The target was a WXG100 family type VII secretion target from Mycobacteriales, possibly one domain of it: MSSVHEKLIADVQNLSRQCDATDRQIAGLQSQLGSSVRQLHTLLGTGGGGAIGQLMTSLSQAQVDIGRMSENVRRTKQAADDYAGHLRGLM

The starting design was a 63-residue minibinder: MDVKEEKRRAAEILKNLANELLFLTEEISKNDDGVRADVQRVERRVLDIMRFAAELEEEEEEE

Folding the sequences together gives this model.
């Protein structure tokens, strides 16, 4: 059994754990962003002028970008888990 | 609540949100190169948020 293979498996598993932690951080931020948008609607109104509309569009785009980050992190985790399983099969 | 106080509170919310977004992007950038493009897009959204917050504060000061 090669120590290089063991190190590689450990590194891949560490990446998987980091993806889990990152996904939890993203979920927390998604919740806070939603709460902040609701508070801003209360304070600034929903039908304000172009500047308020632009702000709400930017916040919606941030929500989309954060969602894409979550999806990419989840795909990275899945790939890492699959690769670690493959490496173990070679040992 | 008057318009001035509403703008002040909104600017505070925006600045707090921007700071948390920056913190998340910094943490993610350390741990996952696969999300770099998404991180850069979020960082651009943070700049928009901070600009809007600054405009609210300037309106507040002008009365």
């Amino acid at each position: 059994m090669s120590s290089v293979h063991e190190k590689l498996i450990a590194d891949v598993q560490n990446l998987s754990r980091q993806c889990d932690a990152t996904d939890r951080q993203i979920a927390g931020l998604q919740s806070q962003l939603g709460s902040s948008v609701r508070q801003l609607h209360t304070l600034l109104g929903t039908g304000g002028g172009g500047a308020i509309g632009q702000l709400m569009t930017s916040l919606s785009q941030a929500q989309v970008d954060i969602g894409r980050m979550s999806e990419n992190v989840r795909r990275t985790k899945q790939a890492a888990d699959d690769y670690a399983g493959h490496l173990r099969g070679l040992m | 609540m008057d318009v001035k106080e509403e703008k002040r509170r909104a600017a505070e919310i925006l600045k707090n949100l921007a700071n948390e977004l920056l913190f998340l992007t910094e943490e993610i950038s350390k741990n996952d190169d696969g999300v770099r493009a998404d991180v850069q897009r979020v960082e651009r959204r943070v700049l928009d948020i901070m600009r809007f917050a600054a405009e609210l504060e300037e309106e507040e000061e002008e009365e």

The binder laid two helices along a helical face of the target. That face had a hydrophobic stripe, including Leu29, Leu33, Leu40, Leu55, Leu59 and Met69, bordered by polar residues such as Gln25, Gln61, Asp65 and Asn72. All structures and binding effects here were computed, not measured, and may be mistaken. Each round edited the working design, meaning the best so far, and was compared with it.

## Round 1: position 38

The first edit was p.Asp38Asn. In the binder's second helix, Asp38 rested against target Arg68 and Met69 and hydrogen-bonded to Asn72.

The predicted effect was negative, and the edit was dropped. The variant could not be placed reliably on the target. Losing a negative charge beside Arg68 may have mattered, at least in this starting sequence.

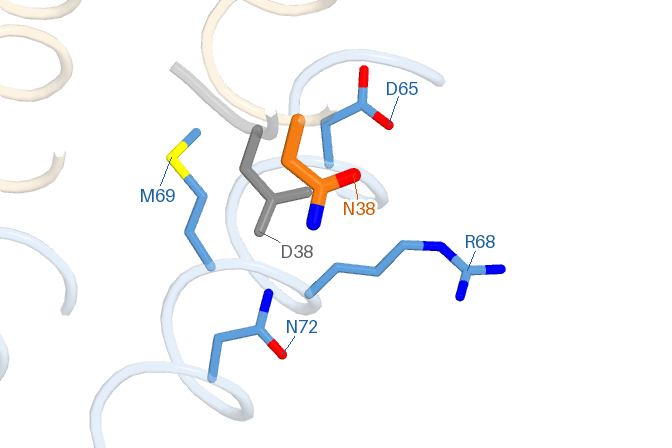
p.Asp38Asn near target Asp65, Arg68, Met69 and Asn72, with the old side chain gray, the new one orange and target residues blue. Throughout, dashed lines are the polar contacts of just the one model drawn; the text counts only contacts that most of the models share.

## Round 2: both helices

Next came p.Ala10Ile + p.Leu21Ile + p.Val35Glu + p.Arg45Met. In the first helix, Ala10 touched target Leu44, and Leu21 met Leu29 and Ile66. In the second, Val35 grazed target Met69 and Asn72, while Arg45 touched Ala62, hydrogen-bonded to Gln61 and formed a salt bridge with Asp65.

The variant came out behind in the prediction and was discarded. Its position on the target was uncertain. Methionine cannot form arginine's salt bridge, but any of the edits could have been responsible.

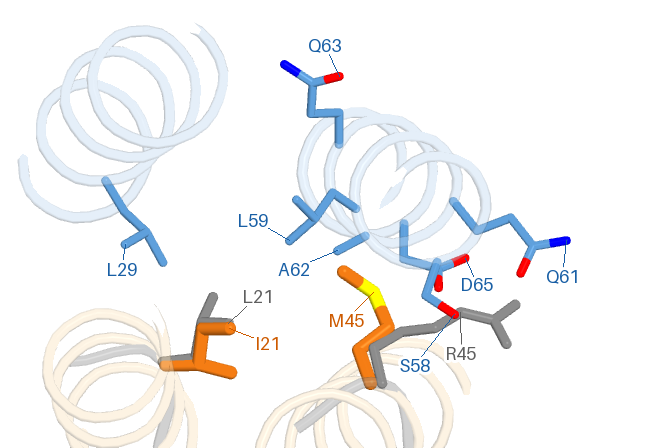
p.Arg45Met and p.Leu21Ile, laid onto the earlier pose, with target Leu29, Gln61, Ala62 and Asp65.

## Round 3: position 31

The edit p.Asn31Gln lengthened a side chain at the end of the first helix. Asn31 only brushed target Leu15, Gln18 and Thr22.

By the model, this design was more likely to bind, and it became the working design. Gln31 lay against target Gln18 and hydrogen-bonded to its backbone and to Thr22. The extra methylene probably brought the amide within reach of these partners.

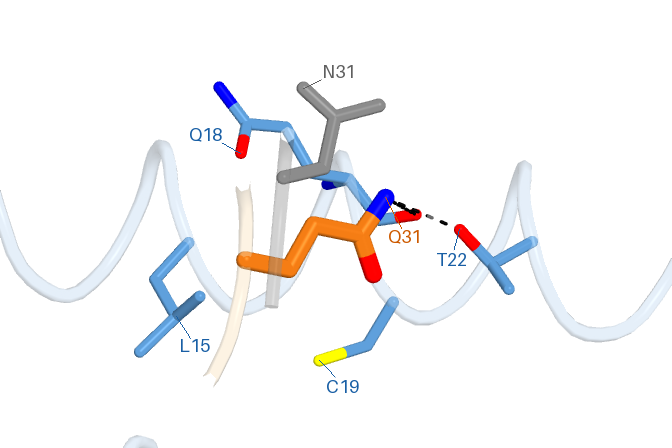
p.Asn31Gln with target Leu15, Gln18, Cys19 and Thr22.

## Round 4: positions 24 and 38

This round paired p.Leu24Ser + p.Asp38Asn. Leu24 sat against target Ile26, Leu29 and Met69. Asp38 now had a salt bridge to target Arg68, alongside its Met69 contact and Asn72 hydrogen bond.

The pair came out ahead in the prediction, and both were kept. Ser24 touched only target Leu29, while Asn38 stayed against Met69 and hydrogen-bonded to Asp65 and Asn72. An amide can donate a hydrogen bond to Asp65, which a carboxylate would repel. Since Asn38 alone had fallen behind earlier, its value apparently depended on the surrounding sequence.

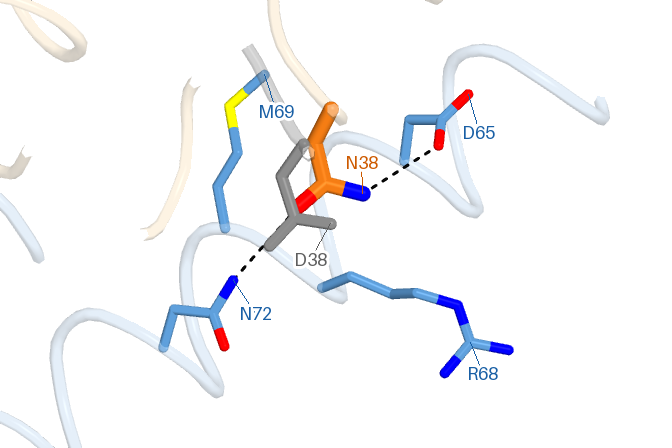
p.Asp38Asn with target Asp65, Arg68, Met69 and Asn72.

## Round 5: three charged residues

The edits were p.Glu20Leu + p.Asp32Asn + p.Arg51Asp. Glu20 touched target Gln32. The binder's Asp32, in the connecting loop, met target Val73 and hydrogen-bonded to Thr76. Arg51 had no lasting target contact.

The predicted effect was positive, so all three carried forward. Leu20 reached target Leu29 as well as Gln32, Asn32 kept only the Val73 contact, and Asp51 stayed clear of the target. Leucine may have extended the hydrophobic interface, though its contribution was not isolated.

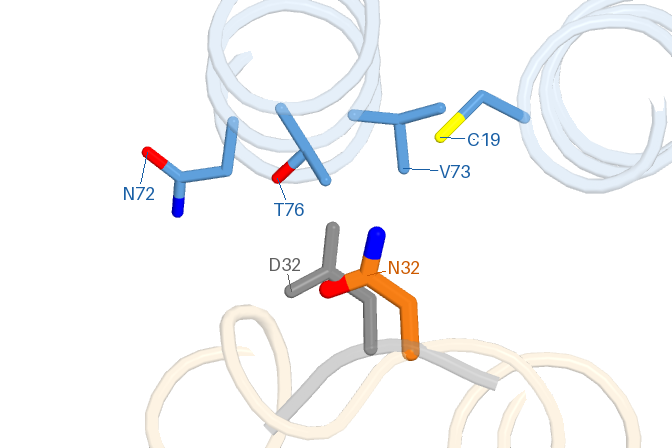
p.Asp32Asn with target Cys19, Asn72, Val73 and Thr76.

## Round 6: positions 35 and 49

With p.Val35Ile + p.Ile49Val, one side chain grew and another shrank. Val35 leaned on target Met69, and Ile49 on target Leu59.

The model made this variant far less likely to bind, and it was set aside. No dependable arrangement of the complex emerged. Crowding near Met69 or a gap beside Leu59 could explain the loss.

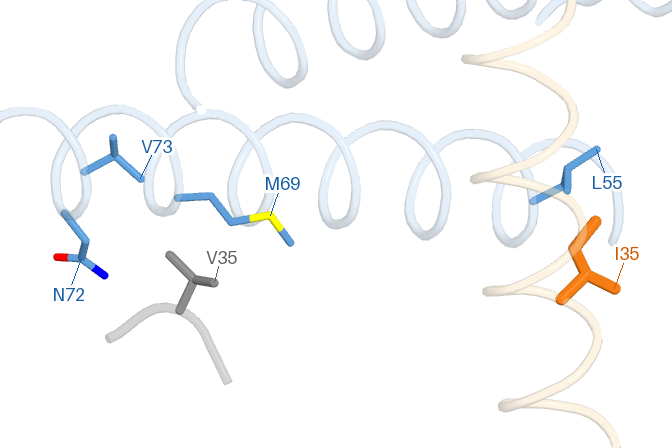
p.Val35Ile, laid onto the earlier pose, with target Met69, Asn72 and Val73.

## Round 7: position 6

Early in the first helix, p.Glu6Thr replaced a glutamate that touched target Leu43.

The edit came out ahead in the prediction and joined the working design. Thr6 still touched Leu43, and the binder's distant Val42 picked up target Met69. A compact, uncharged side chain may suit a leucine neighbor better, although the contacts offered little explanation.

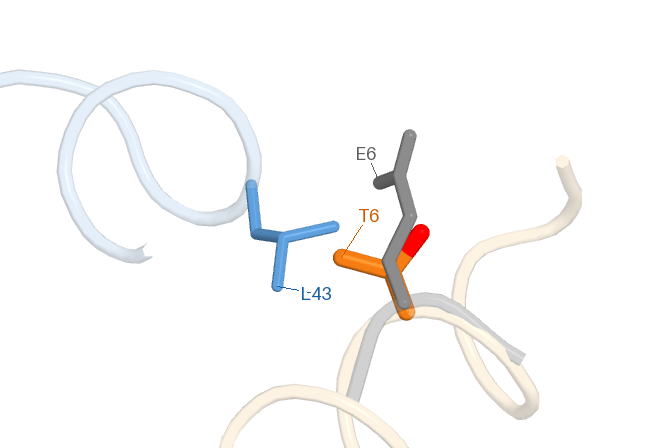
p.Glu6Thr beside target Leu43.

## Round 8: positions 31 and 48

The next variant carried p.Gln31Ser + p.Asp48His. Gln31 was by then hydrogen-bonded to target Thr22 and Gln25, and Asp48 to target Ser58.

The predicted effect was strongly negative, and neither edit was retained. Ser31 kept the Thr22 bond but lost Gln25. His48 held the Ser58 bond and also touched target Gln54, while the binder's Asn38 lost its bond to Asn72. Serine's short reach would fit round 3, but the histidine could equally have been at fault.

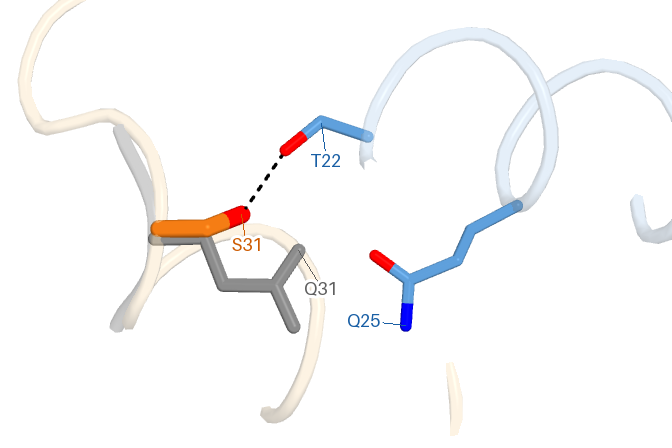
p.Gln31Ser with target Thr22 and Gln25.

## Round 9: position 45

The edit p.Arg45Lys exchanged one positive residue for another. Arg45 stretched across target Ser58, Gln61 and Ala62.

The prediction was essentially unchanged, so arginine stayed. Lys45 lay along Ser58 and Gln61 and hydrogen-bonded to the latter. Either long, basic side chain seemed able to serve here.

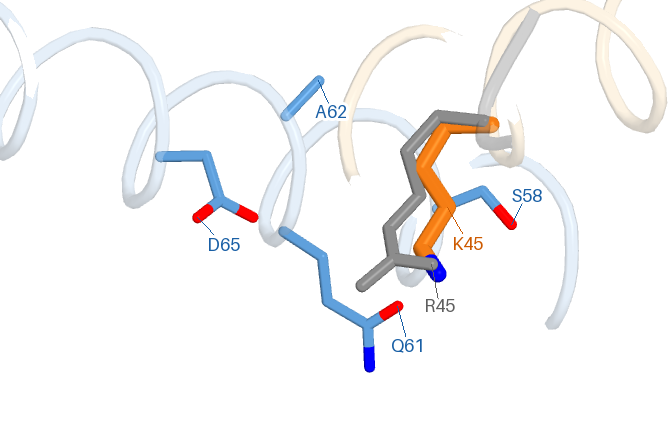
p.Arg45Lys with target Ser58, Gln61, Ala62 and Asp65.

## Round 10: position 34

At the start of the second helix, p.Gly34Ser added a side chain to a residue whose backbone hydrogen-bonded to target Asn72.

This variant was less likely to bind, by the model, and was not adopted. Ser34 made the same backbone bond, so the contacts did not account for the result.

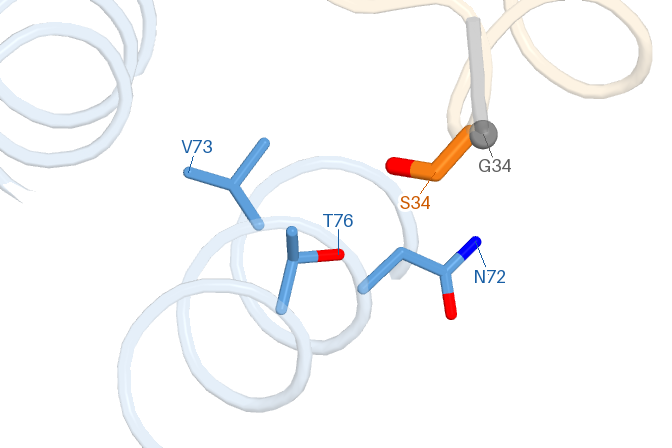
p.Gly34Ser with target Asn72, Val73 and Thr76.

## Round 11: position 13

The edit p.Ile13Val trimmed a first-helix residue nestled against target Ser36, Gln39 and Leu40.

The predicted effect was neutral, leaving the working design as it was. Val13 kept those partners, while the binder's Arg9 and Ala10 gained target Leu43 and its Phe52 gained Leu44. Isoleucine's extra carbon appeared dispensable.

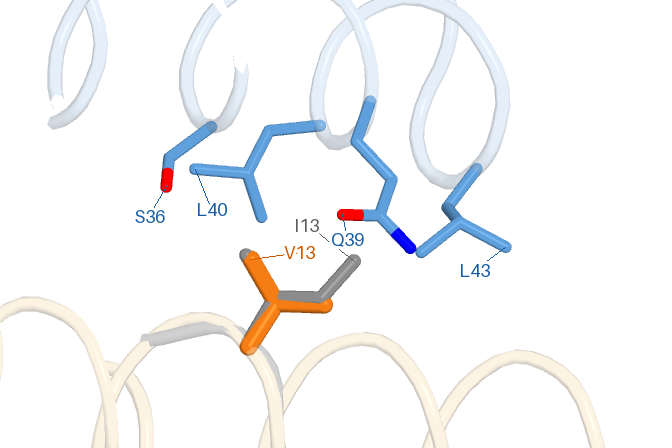
p.Ile13Val with target Ser36, Gln39, Leu40 and Leu43.

## Round 12: three hydrophobic residues

This round combined p.Leu17Ile + p.Ile49Phe + p.Phe52Ile. Leu17 touched target Leu33 and Ser36, and Ile49 touched target Leu59. Phe52 covered target Ala51, Ile52 and Leu55.

The combination came out behind in the prediction and was dropped. Ile17 traded Leu33 for Leu59, and Phe49 added Leu55. The binder's new Ile52 gained target Gln54 but lost target Ile52. Every replacement was hydrophobic, suggesting that shape mattered too.

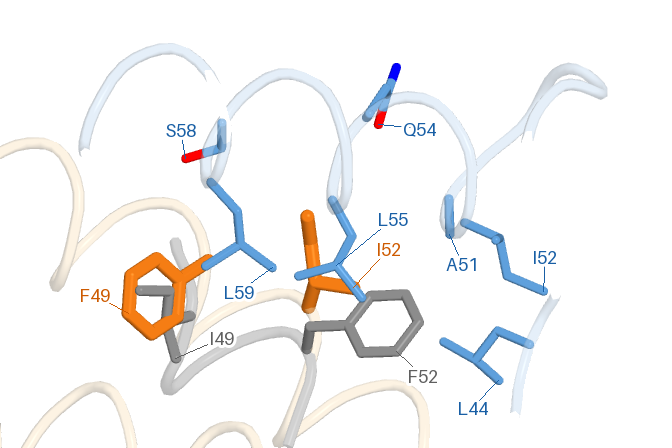
p.Phe52Ile and p.Ile49Phe with target Ala51, Ile52, Gln54, Leu55 and Leu59.

## Round 13: positions 13, 34, 35 and 62

The edits were p.Ile13Val + p.Gly34Ser + p.Val35Thr + p.Glu62Ala. Ile13 met target Ser36, Gln39 and Leu40, the Gly34 backbone bonded to Asn72, and Val35 touched Met69. Glu62 had no persistent partner on the target.

The model found this variant more likely to bind, and all four edits were kept. Val13 let go of Gln39, Ser34 and Thr35 preserved their predecessors' contacts, and Ala62 remained off the interface. The gains at target Leu43 and Leu44 from round 11 returned. Val13 alone had been neutral and Ser34 unfavorable, so the benefit presumably came from Thr35, Ala62 or the combination.

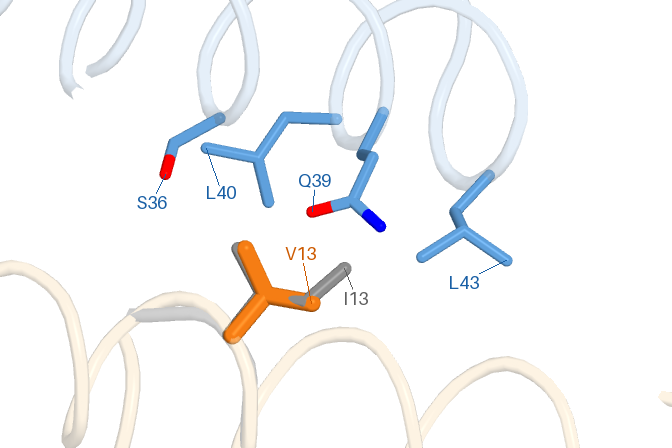
p.Ile13Val with target Ser36, Gln39, Leu40 and Leu43.

## Round 14: positions 9, 20 and 52

Next was p.Arg9Lys + p.Leu20Ile + p.Phe52Val. Arg9 touched target Leu43, and Leu20 met Leu29 and Gln32. Phe52 spanned target Leu44, Ala51, Ile52 and Leu55.

The predicted effect was negative, and the working design stood. Lys9 kept Leu43, but Ile20 lost Leu29 and Val52 reached only Leu55. Reduced hydrophobic coverage was a plausible cause, as when Phe52 shrank in round 12, though neither round changed it alone.

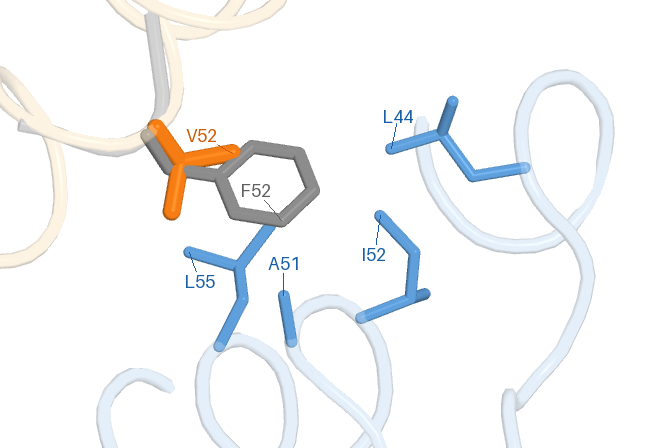
p.Phe52Val with target Leu44, Ala51, Ile52 and Leu55.

## Round 15: helices and loop

This variant carried p.Leu14Ile + p.Ser24Leu + p.Asn32Phe + p.Arg41Asp. Leu14 sat against target Leu40 and Leu55, and Ser24 against Leu29. Asn32 touched target Val73 and hydrogen-bonded to Thr76. Arg41 rested on target Asp65, near the like-charged Arg68.

It came out far behind in the prediction and was discarded. The model could not settle on a placement. Phenylalanine lacks the amide that bonded to Thr76, and Asp41 might have repelled target Asp65, but the cause could not be singled out.

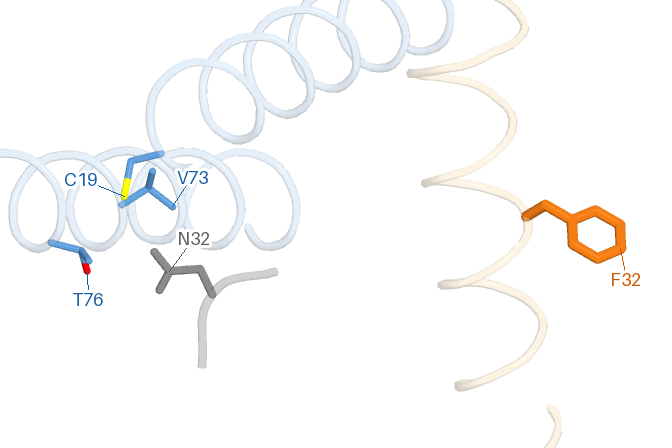
p.Asn32Phe, laid onto the earlier pose, with target Cys19, Val73 and Thr76.

## Round 16: position 45 again

The edit p.Arg45Lys returned on the newer working design, where Arg45 touched target Ser58, Gln61 and Ala62 and hydrogen-bonded to Gln61.

The predicted likelihood of binding held level, and arginine remained. Lys45 reproduced those contacts, reinforcing the impression that the two were interchangeable here.

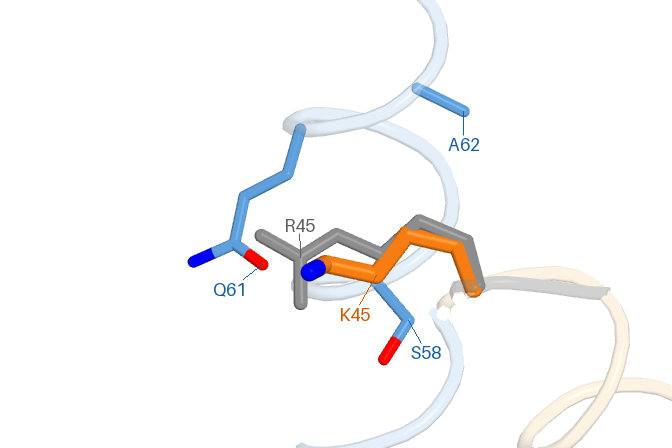
p.Arg45Lys with target Ser58, Gln61 and Ala62.

## Round 17: position 19

In the first helix, p.Asn19Ala replaced a residue with no regular target contact.

The prediction barely moved, and the edit was not taken up. Ala19 also stayed away from the target, which probably explained the indifference.

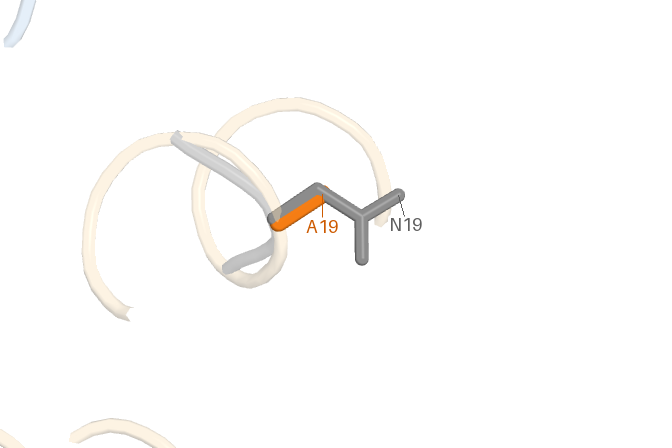
p.Asn19Ala, with no target residue close enough to be drawn.

## Round 18: positions 2, 9, 27 and 44

The edits were p.Asp2Thr + p.Arg9Glu + p.Glu27Gln + p.Arg44Glu. Arg9 touched target Leu43, and Glu27 hydrogen-bonded to target Gln25. Asp2 and Arg44 made no sustained target contact.

The variant came out about even in the prediction, and none of its edits was kept. Glu9 still touched Leu43, Gln27 merely skimmed Gln25, and Thr2 and Glu44 stayed off the interface. These peripheral charges seemed to matter little, unless their effects canceled.

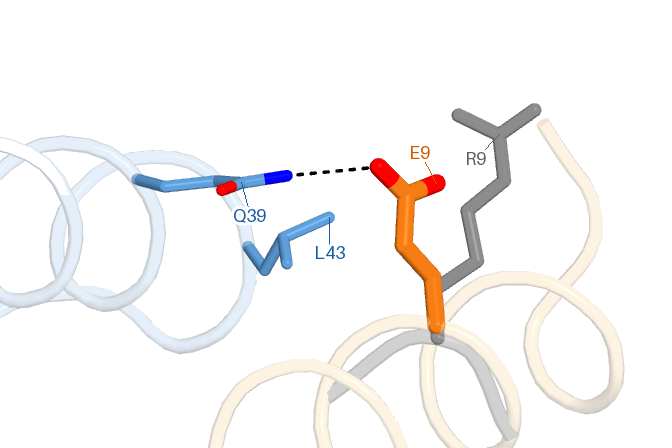
p.Arg9Glu with target Gln39 and Leu43.

## What the target wanted

The best design came from round 13 and combined the edits from rounds 3, 4, 5, 7 and 13. It had a confidently modelled interface and was predicted to be far more likely to bind than the start.

Its sequence was: MDVKETKRRAAEVLKNLANLLLFSTEEISKQNDSTRANVQRVERRVLDIMDFAAELEEEEEAE

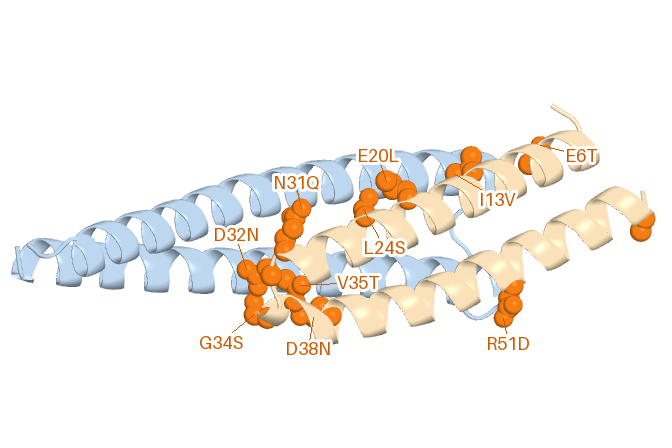
The final complex, with the target pale blue, the binder pale orange and side chains that differ from the start as orange spheres.

The predictions favored a closely fitted hydrophobic center. Binder Ala10, Val13, Leu14, Leu17 and Leu20 followed the target's leucines from Leu44 to Leu29, with isoleucine about as good at position 13. Binder Ile49 covered target Leu59, and the large ring of Phe52 spanned target Leu44, Ala51, Ile52 and Leu55. Binder Thr25, Thr35, Val39 and Val42 surrounded target Met69.

At the edges, the predictions favored polar side chains of suitable reach. Binder Gln31 bonded to target Thr22 and Gln25, Asn32 to Thr76, and Asp48 to Ser58, while arginine or lysine at position 45 served target Gln61. Threonine was preferred to glutamate at binder position 6, beside target Leu43. Gln31 and Thr6 were the only gains isolated as single edits.

The predictions argued against shrinking binder Phe52, Ile49 or Gln31, swapping interface leucines for isoleucine, and removing the positive charges near target Asp65, although each warning came from combined edits. Asn38 and Ser34 called for care too: both fell behind alone and were favored only alongside other changes.